Nanobody swaps at the surface of a DUF488 protein

The surface this nanobody covers is a helical face of a DUF488 domain-containing protein from the Terrabacteria group, where charged and nonpolar side chains lie together. All structures and outcomes here are computed predictions, and no binding has been measured.

Target: MDHIKIKRVYEPPEDTDGKRILVDRLWPRGISKKRAALDSWAKEIAPSPDLRKWFGHEAKKLNDFGKAYRGELTRNPDAMAWASKIADWLKQGDVTLLYAAKNPQVNHALILKDWLEQKILKIEI

Starting nanobody: QVQLQESGGGLVQAGGSLRLSCAASGSIESFDGAGWYRQAPGKQREFVAISVGKIKLAAGSVKGRFTISRDNAKNTVYLQMNSLEPEDTAVYYCNVANEDDAYWGQGTQVTVSA

Modelled complex:
């Protein structure tokens, strides 16, 4: 019933978004904090700057990027802390991860969503 | 469960070279990533280099001087450090990781004197 979703930060906020979490390291261009309507900004779980530069949002790099980014999340204690917090929020409704990248099929939020879902299943045991 | 042990650290003068080795107690082939991190006194642990699939990345401060490699057949991860500077003084830790698990070595001290 309750789900982790991903959505571009530039799309209008909706009541069905639930908790709105920005998962980019840098603030998205052209949007105010009021218009973004965030509940949280989880910049510490965005990809590292060096990995983001290497990735460049190139579709052909997505598989290798995904392996590297999952490794970063696994090594990052803040990522487990966020997984626990998101697990608690999911008891009360949906959680929407917000990102700025233009391509909805080639971005880090896809990888992060999958990683969180797997970790949250293990926490709820 | 994999245990990692670093070696090859020590005292070296500025401009010198060291090669760090990280021996694993078992196969590391199932880990997508291998990496090196370092921690200087009073500072947070920082990224040095990582190897994941076709990716090899090094931190800007060591780019061109440090090279990561791994040999899955020997269950070993390496860091070649050239043109060492006093600012490279730190405890160096190796790491292997996949989406589920990350294992860290105990660390090896590298000290670079002026």

Numbering is sequential along each chain and follows no antibody scheme.

1. Q: The binder's Val52, in CDR2, rests against target Lys67 and Ala68. What does V52L do?

A: Predicted binding is far weaker, and the starting design stays. No reliable pose emerges; leucine may be too large to sit so near the helix.

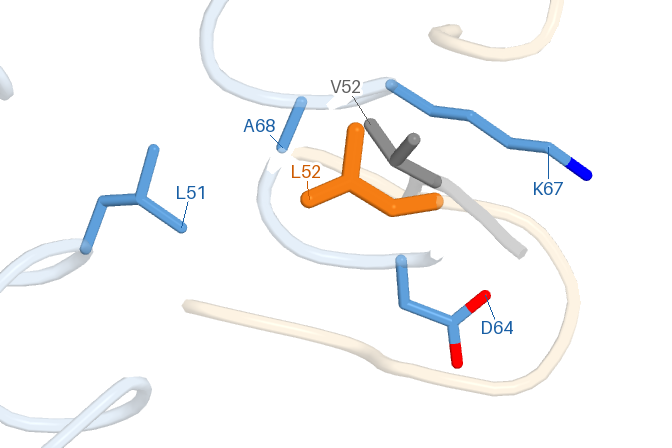
V52L laid onto the earlier pose near target Lys67 and Ala68, with the old side chain gray, the new one orange and target residues blue. Each close-up shows one of several predicted models, with close polar atoms joined by dashes; the text goes by what most predictions agree on, which may be fewer bonds.

2. Q: Binder Glu29 and Gly33 make no steady contact, while Glu99 pairs with target Arg70 and hydrogen-bonds to Thr74, Trp115, Gln118 and Lys119. How do E29A, G33S and E99T fare together?

A: The prediction hardly moves, and none is kept. Ala29 stays free, Ser33 hydrogen-bonds to target Arg75, and Thr99 retains only backbone bonds to Thr74 and Lys119. Gains and losses may cancel.

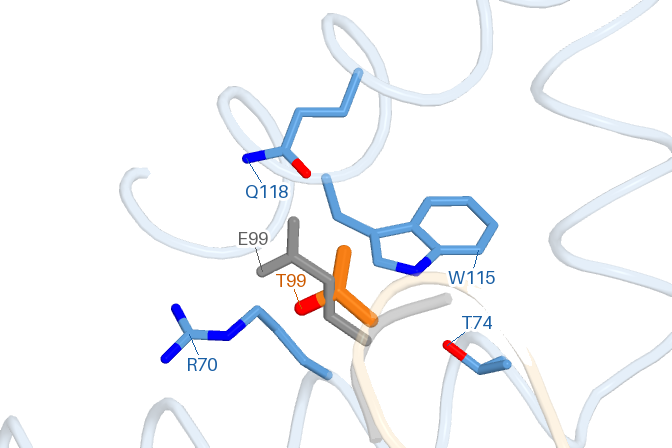
E99T with target Arg70, Thr74, Trp115 and Gln118.

3. Q: Ile50 in CDR2 only grazes target Arg75. What follows from I50Q?

A: Predicted binding is about the same, so isoleucine stays. Glutamine hydrogen-bonds to target Glu72, perhaps merely repaying the cost of shedding water.

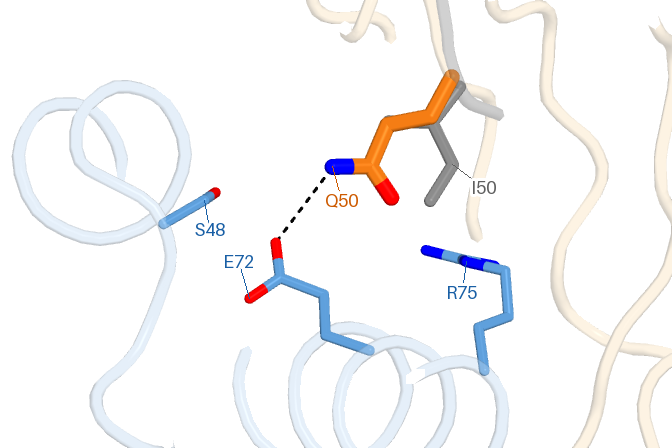
I50Q with target Ser48, Glu72 and Arg75.

4. Q: Ile55 in CDR2 lies against target Trp54 and Asp64. What about I55M?

A: It comes out far ahead in the prediction and becomes the best design so far. Methionine touches target Leu51 and Trp54. Lacking isoleucine's branch next to the backbone, it may settle more easily onto this nonpolar patch.

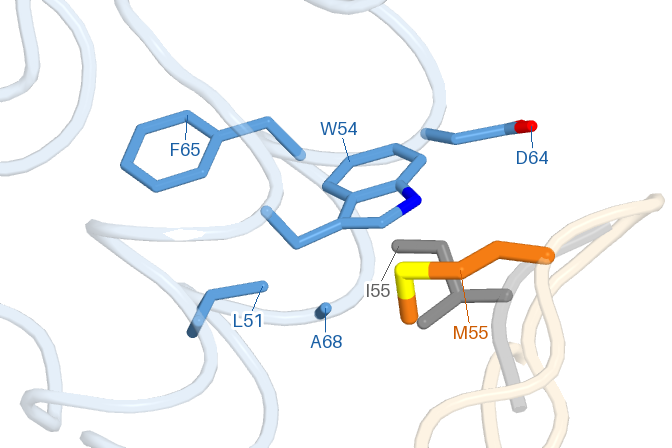
I55M with target Leu51, Trp54 and Asp64.

5. Q: Binder Asp32 touches target Lys67, Val52 meets Lys67 and Ala68, and Glu99 pairs with Arg70 but lies near the like-charged Asp114. What do D32E, V52A and E99T do?

A: The set is computed to be favorable, and all three carry forward. The longer Glu32 takes over the Arg70 salt bridge, Ala52 keeps valine's partners, and Thr99 lies against target Trp115 and Gln118. Elsewhere, binder Ile50 reaches Ala68, Ala97 shifts from Arg75 to Gly71, and Asp100 loses its salt bridge to Lys119. Pairing Arg70 without an acid near Asp114 may help, though no swap is isolated.

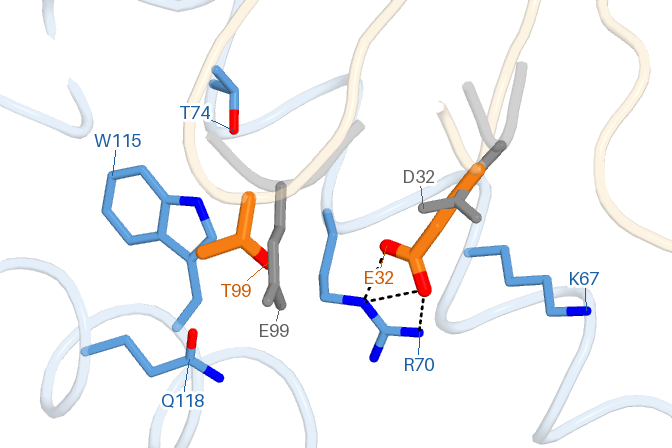
E99T and D32E with target Lys67, Arg70, Trp115 and Gln118.

6. Q: Binder Leu57 covers target Asp50, Leu51 and Trp54, Asn95 hydrogen-bonds to Arg75, and Ala97 sits on Gly71. What happens with L57A, N95D and A97L?

A: They are predicted to destabilize the complex greatly and are dropped. The binder cannot be placed with confidence. Lost nonpolar cover at 57 or crowding at 97 could be responsible.

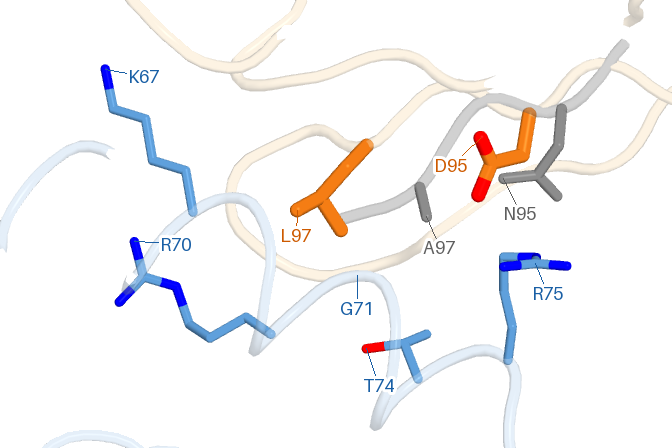
A97L and N95D with target Gly71, Thr74 and Arg75.

7. Q: Binder Ile50 touches target Ala68, Asp100 pairs with Lys122, and Ala102 leans on Arg75. How do I50L, D100G and A102G compare?

A: This variant is expected to be a weaker binder and is set aside. Leu50 still meets Ala68, but the Lys122 salt bridge disappears, Gly102 only brushes target Thr74, and binder Met55 leaves Leu51. Two glycines may also loosen CDR3.

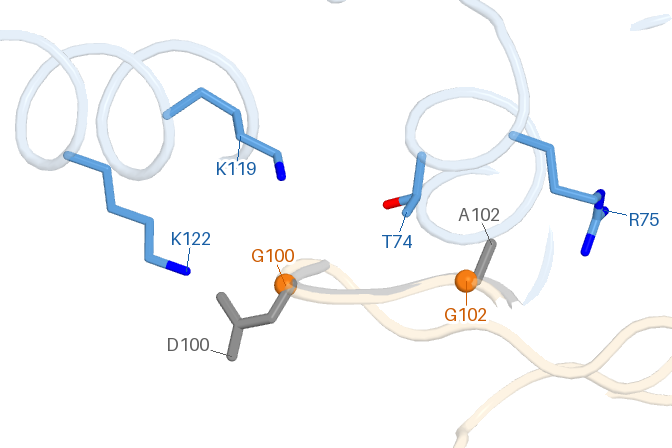
D100G and A102G with target Thr74, Arg75, Lys119 and Lys122.

8. Q: Gly33 in CDR1 has no steady partner. What does G33S do alone?

A: Predicted binding is stronger, and serine joins the best design so far. Its hydrogen bond to target Arg75 is the likely reason. In round 2, the accompanying swaps or different background may have masked the benefit.

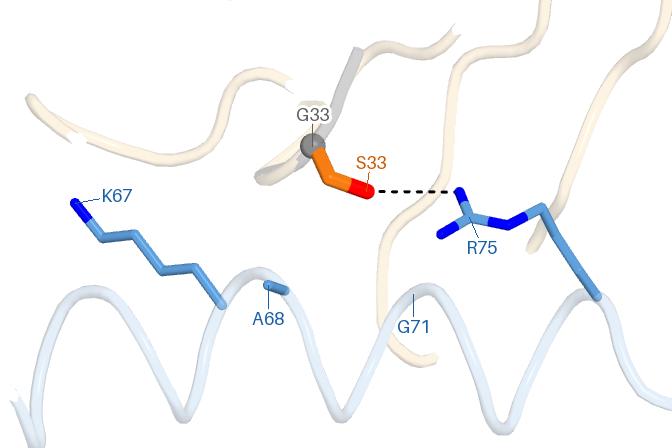
G33S with target Ala68, Gly71 and Arg75.

9. Q: Thr99 in CDR3 touches target Trp115 and Gln118, with backbone bonds to Thr74 and Lys119. What comes of T99Q?

A: It is computed to be neutral, so threonine stays. Glutamine keeps the packing and bonds to Trp115 in place of Lys119, apparently an even trade.

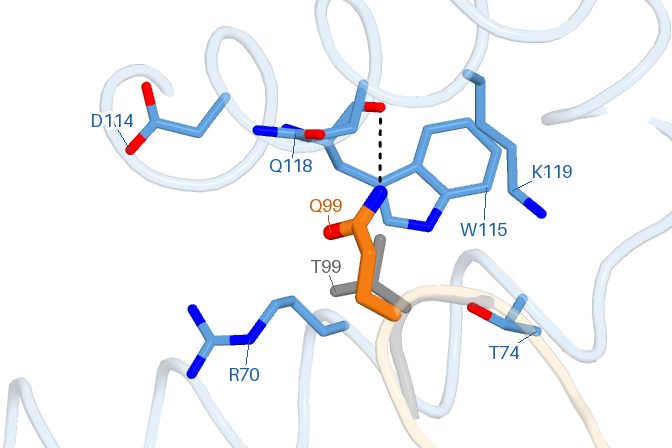
T99Q with target Thr74, Trp115, Gln118 and Lys119.

10. Q: Asn95 in CDR3 both touches and hydrogen-bonds to target Arg75. How does N95V fare?

A: It comes out level in the prediction and is not kept. Valine touches Arg75 without the bond, and binder Ile50 leaves Ala68, suggesting that neither lost contact is essential.

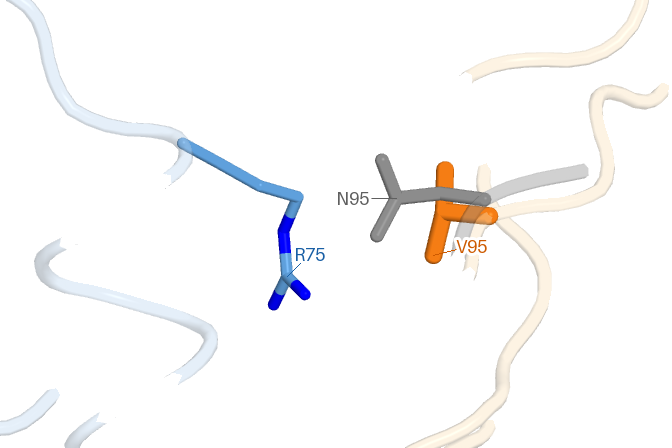
N95V with target Arg75.

11. Q: Binder Ser33 hydrogen-bonds to target Arg75. What is the effect of S33D?

A: Predicted binding is essentially unchanged, and serine remains. Aspartate forms a salt bridge with Arg75, while binder Ile50 loses Ala68. The cost of partly burying a charge may offset the attraction.

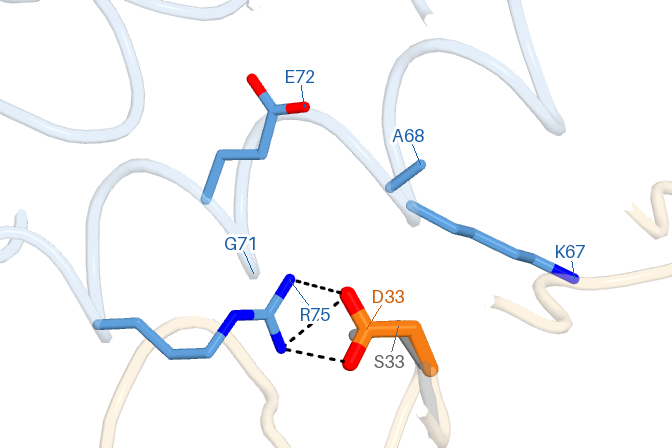
S33D with target Ala68, Glu72 and Arg75.

12. Q: Binder Met55 lies on target Leu51 and Trp54, with a backbone bond to Asp64. What about M55L?

A: The variant is expected to bind about equally well, so methionine stays. Leucine contacts only Trp54. Like methionine, it has no branch next to the backbone, so shape may matter more than reaching Leu51.

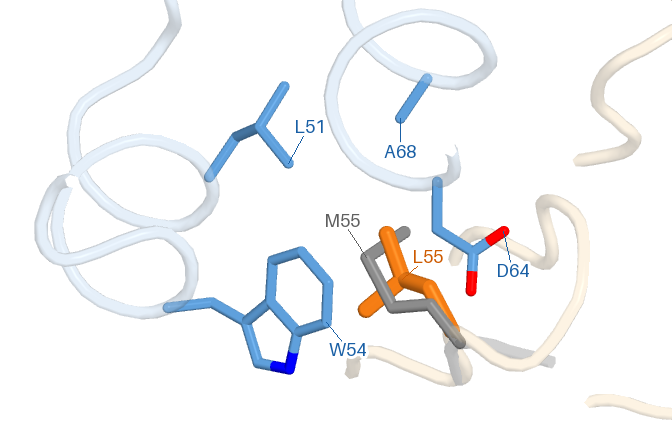
M55L with target Leu51, Trp54 and Asp64.

13. Q: Binder Ile50 meets target Ala68, Ala59 skims Asp50, and Asp100 pairs with Lys122. What do I50M, A59Y and D100Q bring?

A: They come out behind in the prediction and are discarded. Met50 spreads across target Ala68, Gly71 and Glu72, Tyr59 reaches Asp50 and Glu72, and binder Gly60 and Lys63 also engage Asp50. However, Gln100 offers Lys122 only a hydrogen bond, and binder Tyr37 and Met55 lose their bonds to Arg75 and Asp64. These losses may outweigh the added contacts.

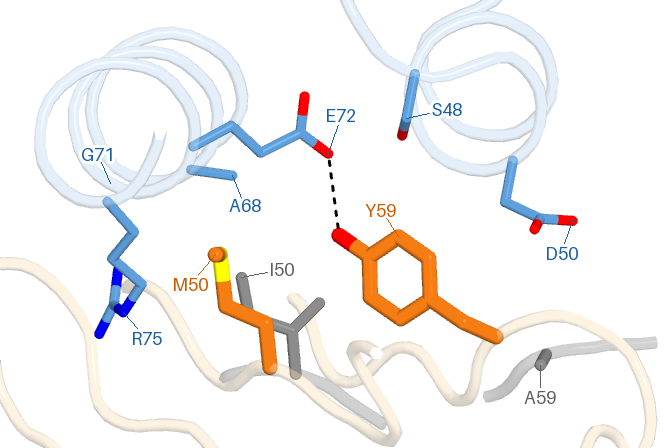
I50M and A59Y with target Asp50, Ala68, Gly71 and Glu72.

14. Q: Binder Ser33 offers its hydroxyl to target Arg75. What happens with S33F?

A: The swap is computed to be highly unfavorable, and serine stays. The ring presses on target Ala68 and Gly71, and both position 33 and binder Asn95 lose their Arg75 bonds. Binder Ile50 leaves Ala68 and Leu57 leaves Leu51, suggesting that the bulk wedges the surfaces apart.

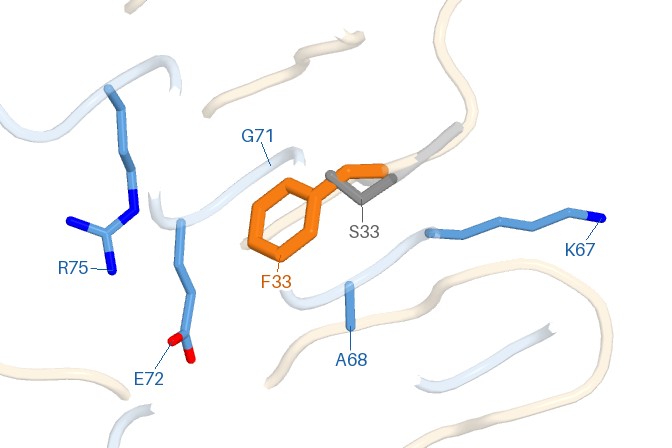
S33F with target Ala68, Gly71 and Arg75.

15. Q: Binder Ile50 touches target Ala68, Gly53 grazes Asp64 and Lys67, and Ala102 rests on Thr74 and Arg75. How do I50R, G53Y and A102E fare?

A: Predicted binding is much weaker, and none is kept. Without a dependable pose, contacts cannot explain why. Tyrosine may not fit in glycine's space, or the new charges may be poorly accommodated.

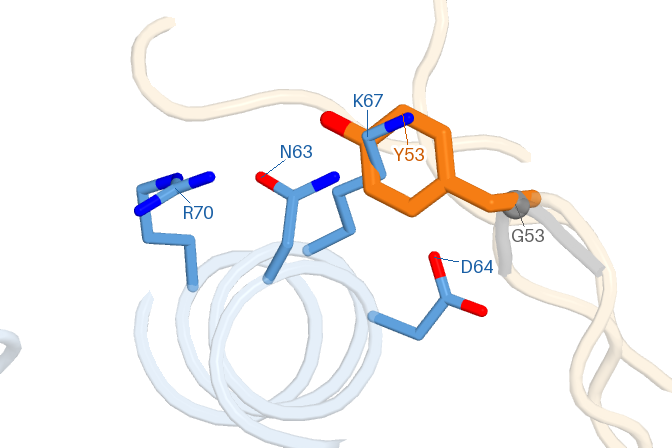
G53Y laid onto the earlier pose near target Asn63, Asp64, Lys67 and Arg70.

16. Q: Binder Ile50 sits against target Ala68. What does I50V do?

A: Predicted stability barely changes, so isoleucine remains. The shorter valine only brushes target Arg75, which binder Ala97 now touches. The Ala68 contact seems to contribute little.

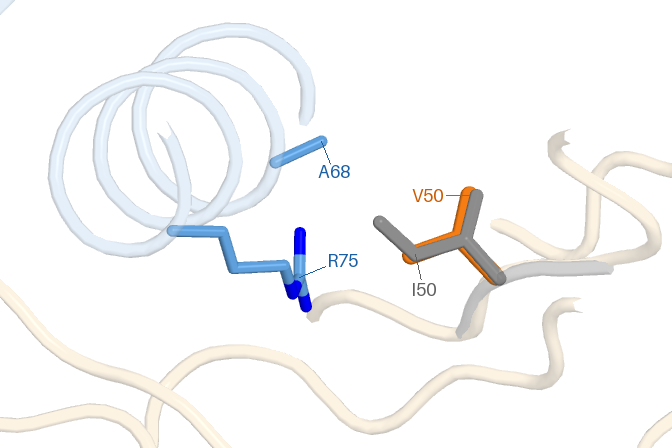
I50V with target Ala68 and Arg75.

17. Q: Binder Glu32 touches target Lys67 and pairs with Arg70, Asp101 skims Thr74, and Ala102 meets Thr74 and Arg75. What follows from E32D, D101N and A102P?

A: The set is predicted to destabilize the complex and is dropped. Asp32 keeps the salt bridge and Asn101 remains peripheral, but Pro102 loses Thr74. Binder Phe47 and Thr99 also leave Asp50 and Trp115. Proline may distort CDR3, though its effect is not isolated.

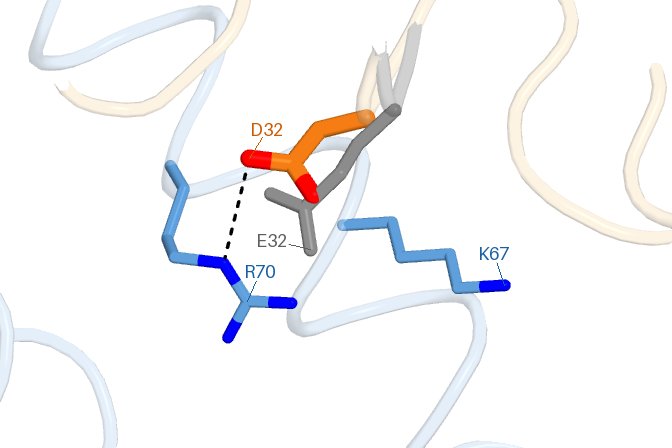
E32D with target Lys67 and Arg70.

The best design overall comes from round 8. It carries D32E, G33S, V52A, I55M and E99T, has a confidently modelled interface, and is expected to be a far stronger binder than the starting nanobody.

Final nanobody: QVQLQESGGGLVQAGGSLRLSCAASGSIESFESAGWYRQAPGKQREFVAISAGKMKLAAGSVKGRFTISRDNAKNTVYLQMNSLEPEDTAVYYCNVANTDDAYWGQGTQVTVSA

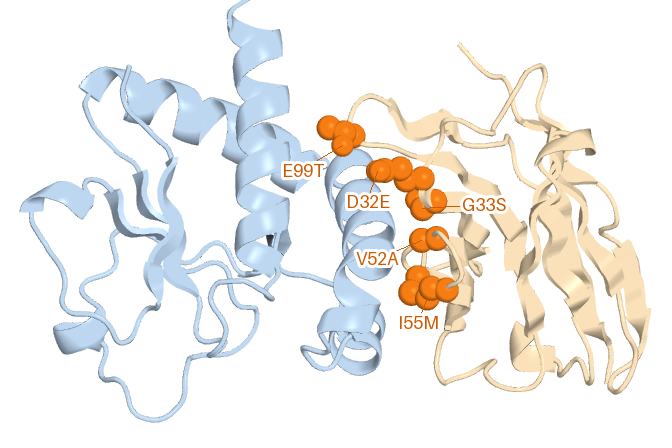
The final complex, with the target pale blue, the binder pale orange and the changed side chains as orange spheres.

What does this target want from a binder? At its Leu51 and Trp54 patch, the predictions favor methionine or leucine over isoleucine at binder position 55, with Leu57 alongside. Around target Arg75, they favor a small polar residue at 33, either serine or aspartate, joining binder Tyr37, Asn95, Ala102 and Trp104.

The favored arrangement also pairs binder Glu32 with target Arg70 and binder Asp100 with target Lys122, while backbone bonds tie CDR3 to Thr74 and Lys119. Support for those salt bridges comes only from combined swaps. Some binder positions are tolerant: 50 accepts isoleucine, valine or glutamine, 95 asparagine or valine, and 99 threonine or glutamine.

The predictions disfavor bulk against the target helix bearing Lys67, Ala68 and Gly71, most clearly leucine at binder position 52 and phenylalanine at 33. Less certainly, they favor keeping 53 and 97 small and avoiding new glycines or proline near the end of CDR3.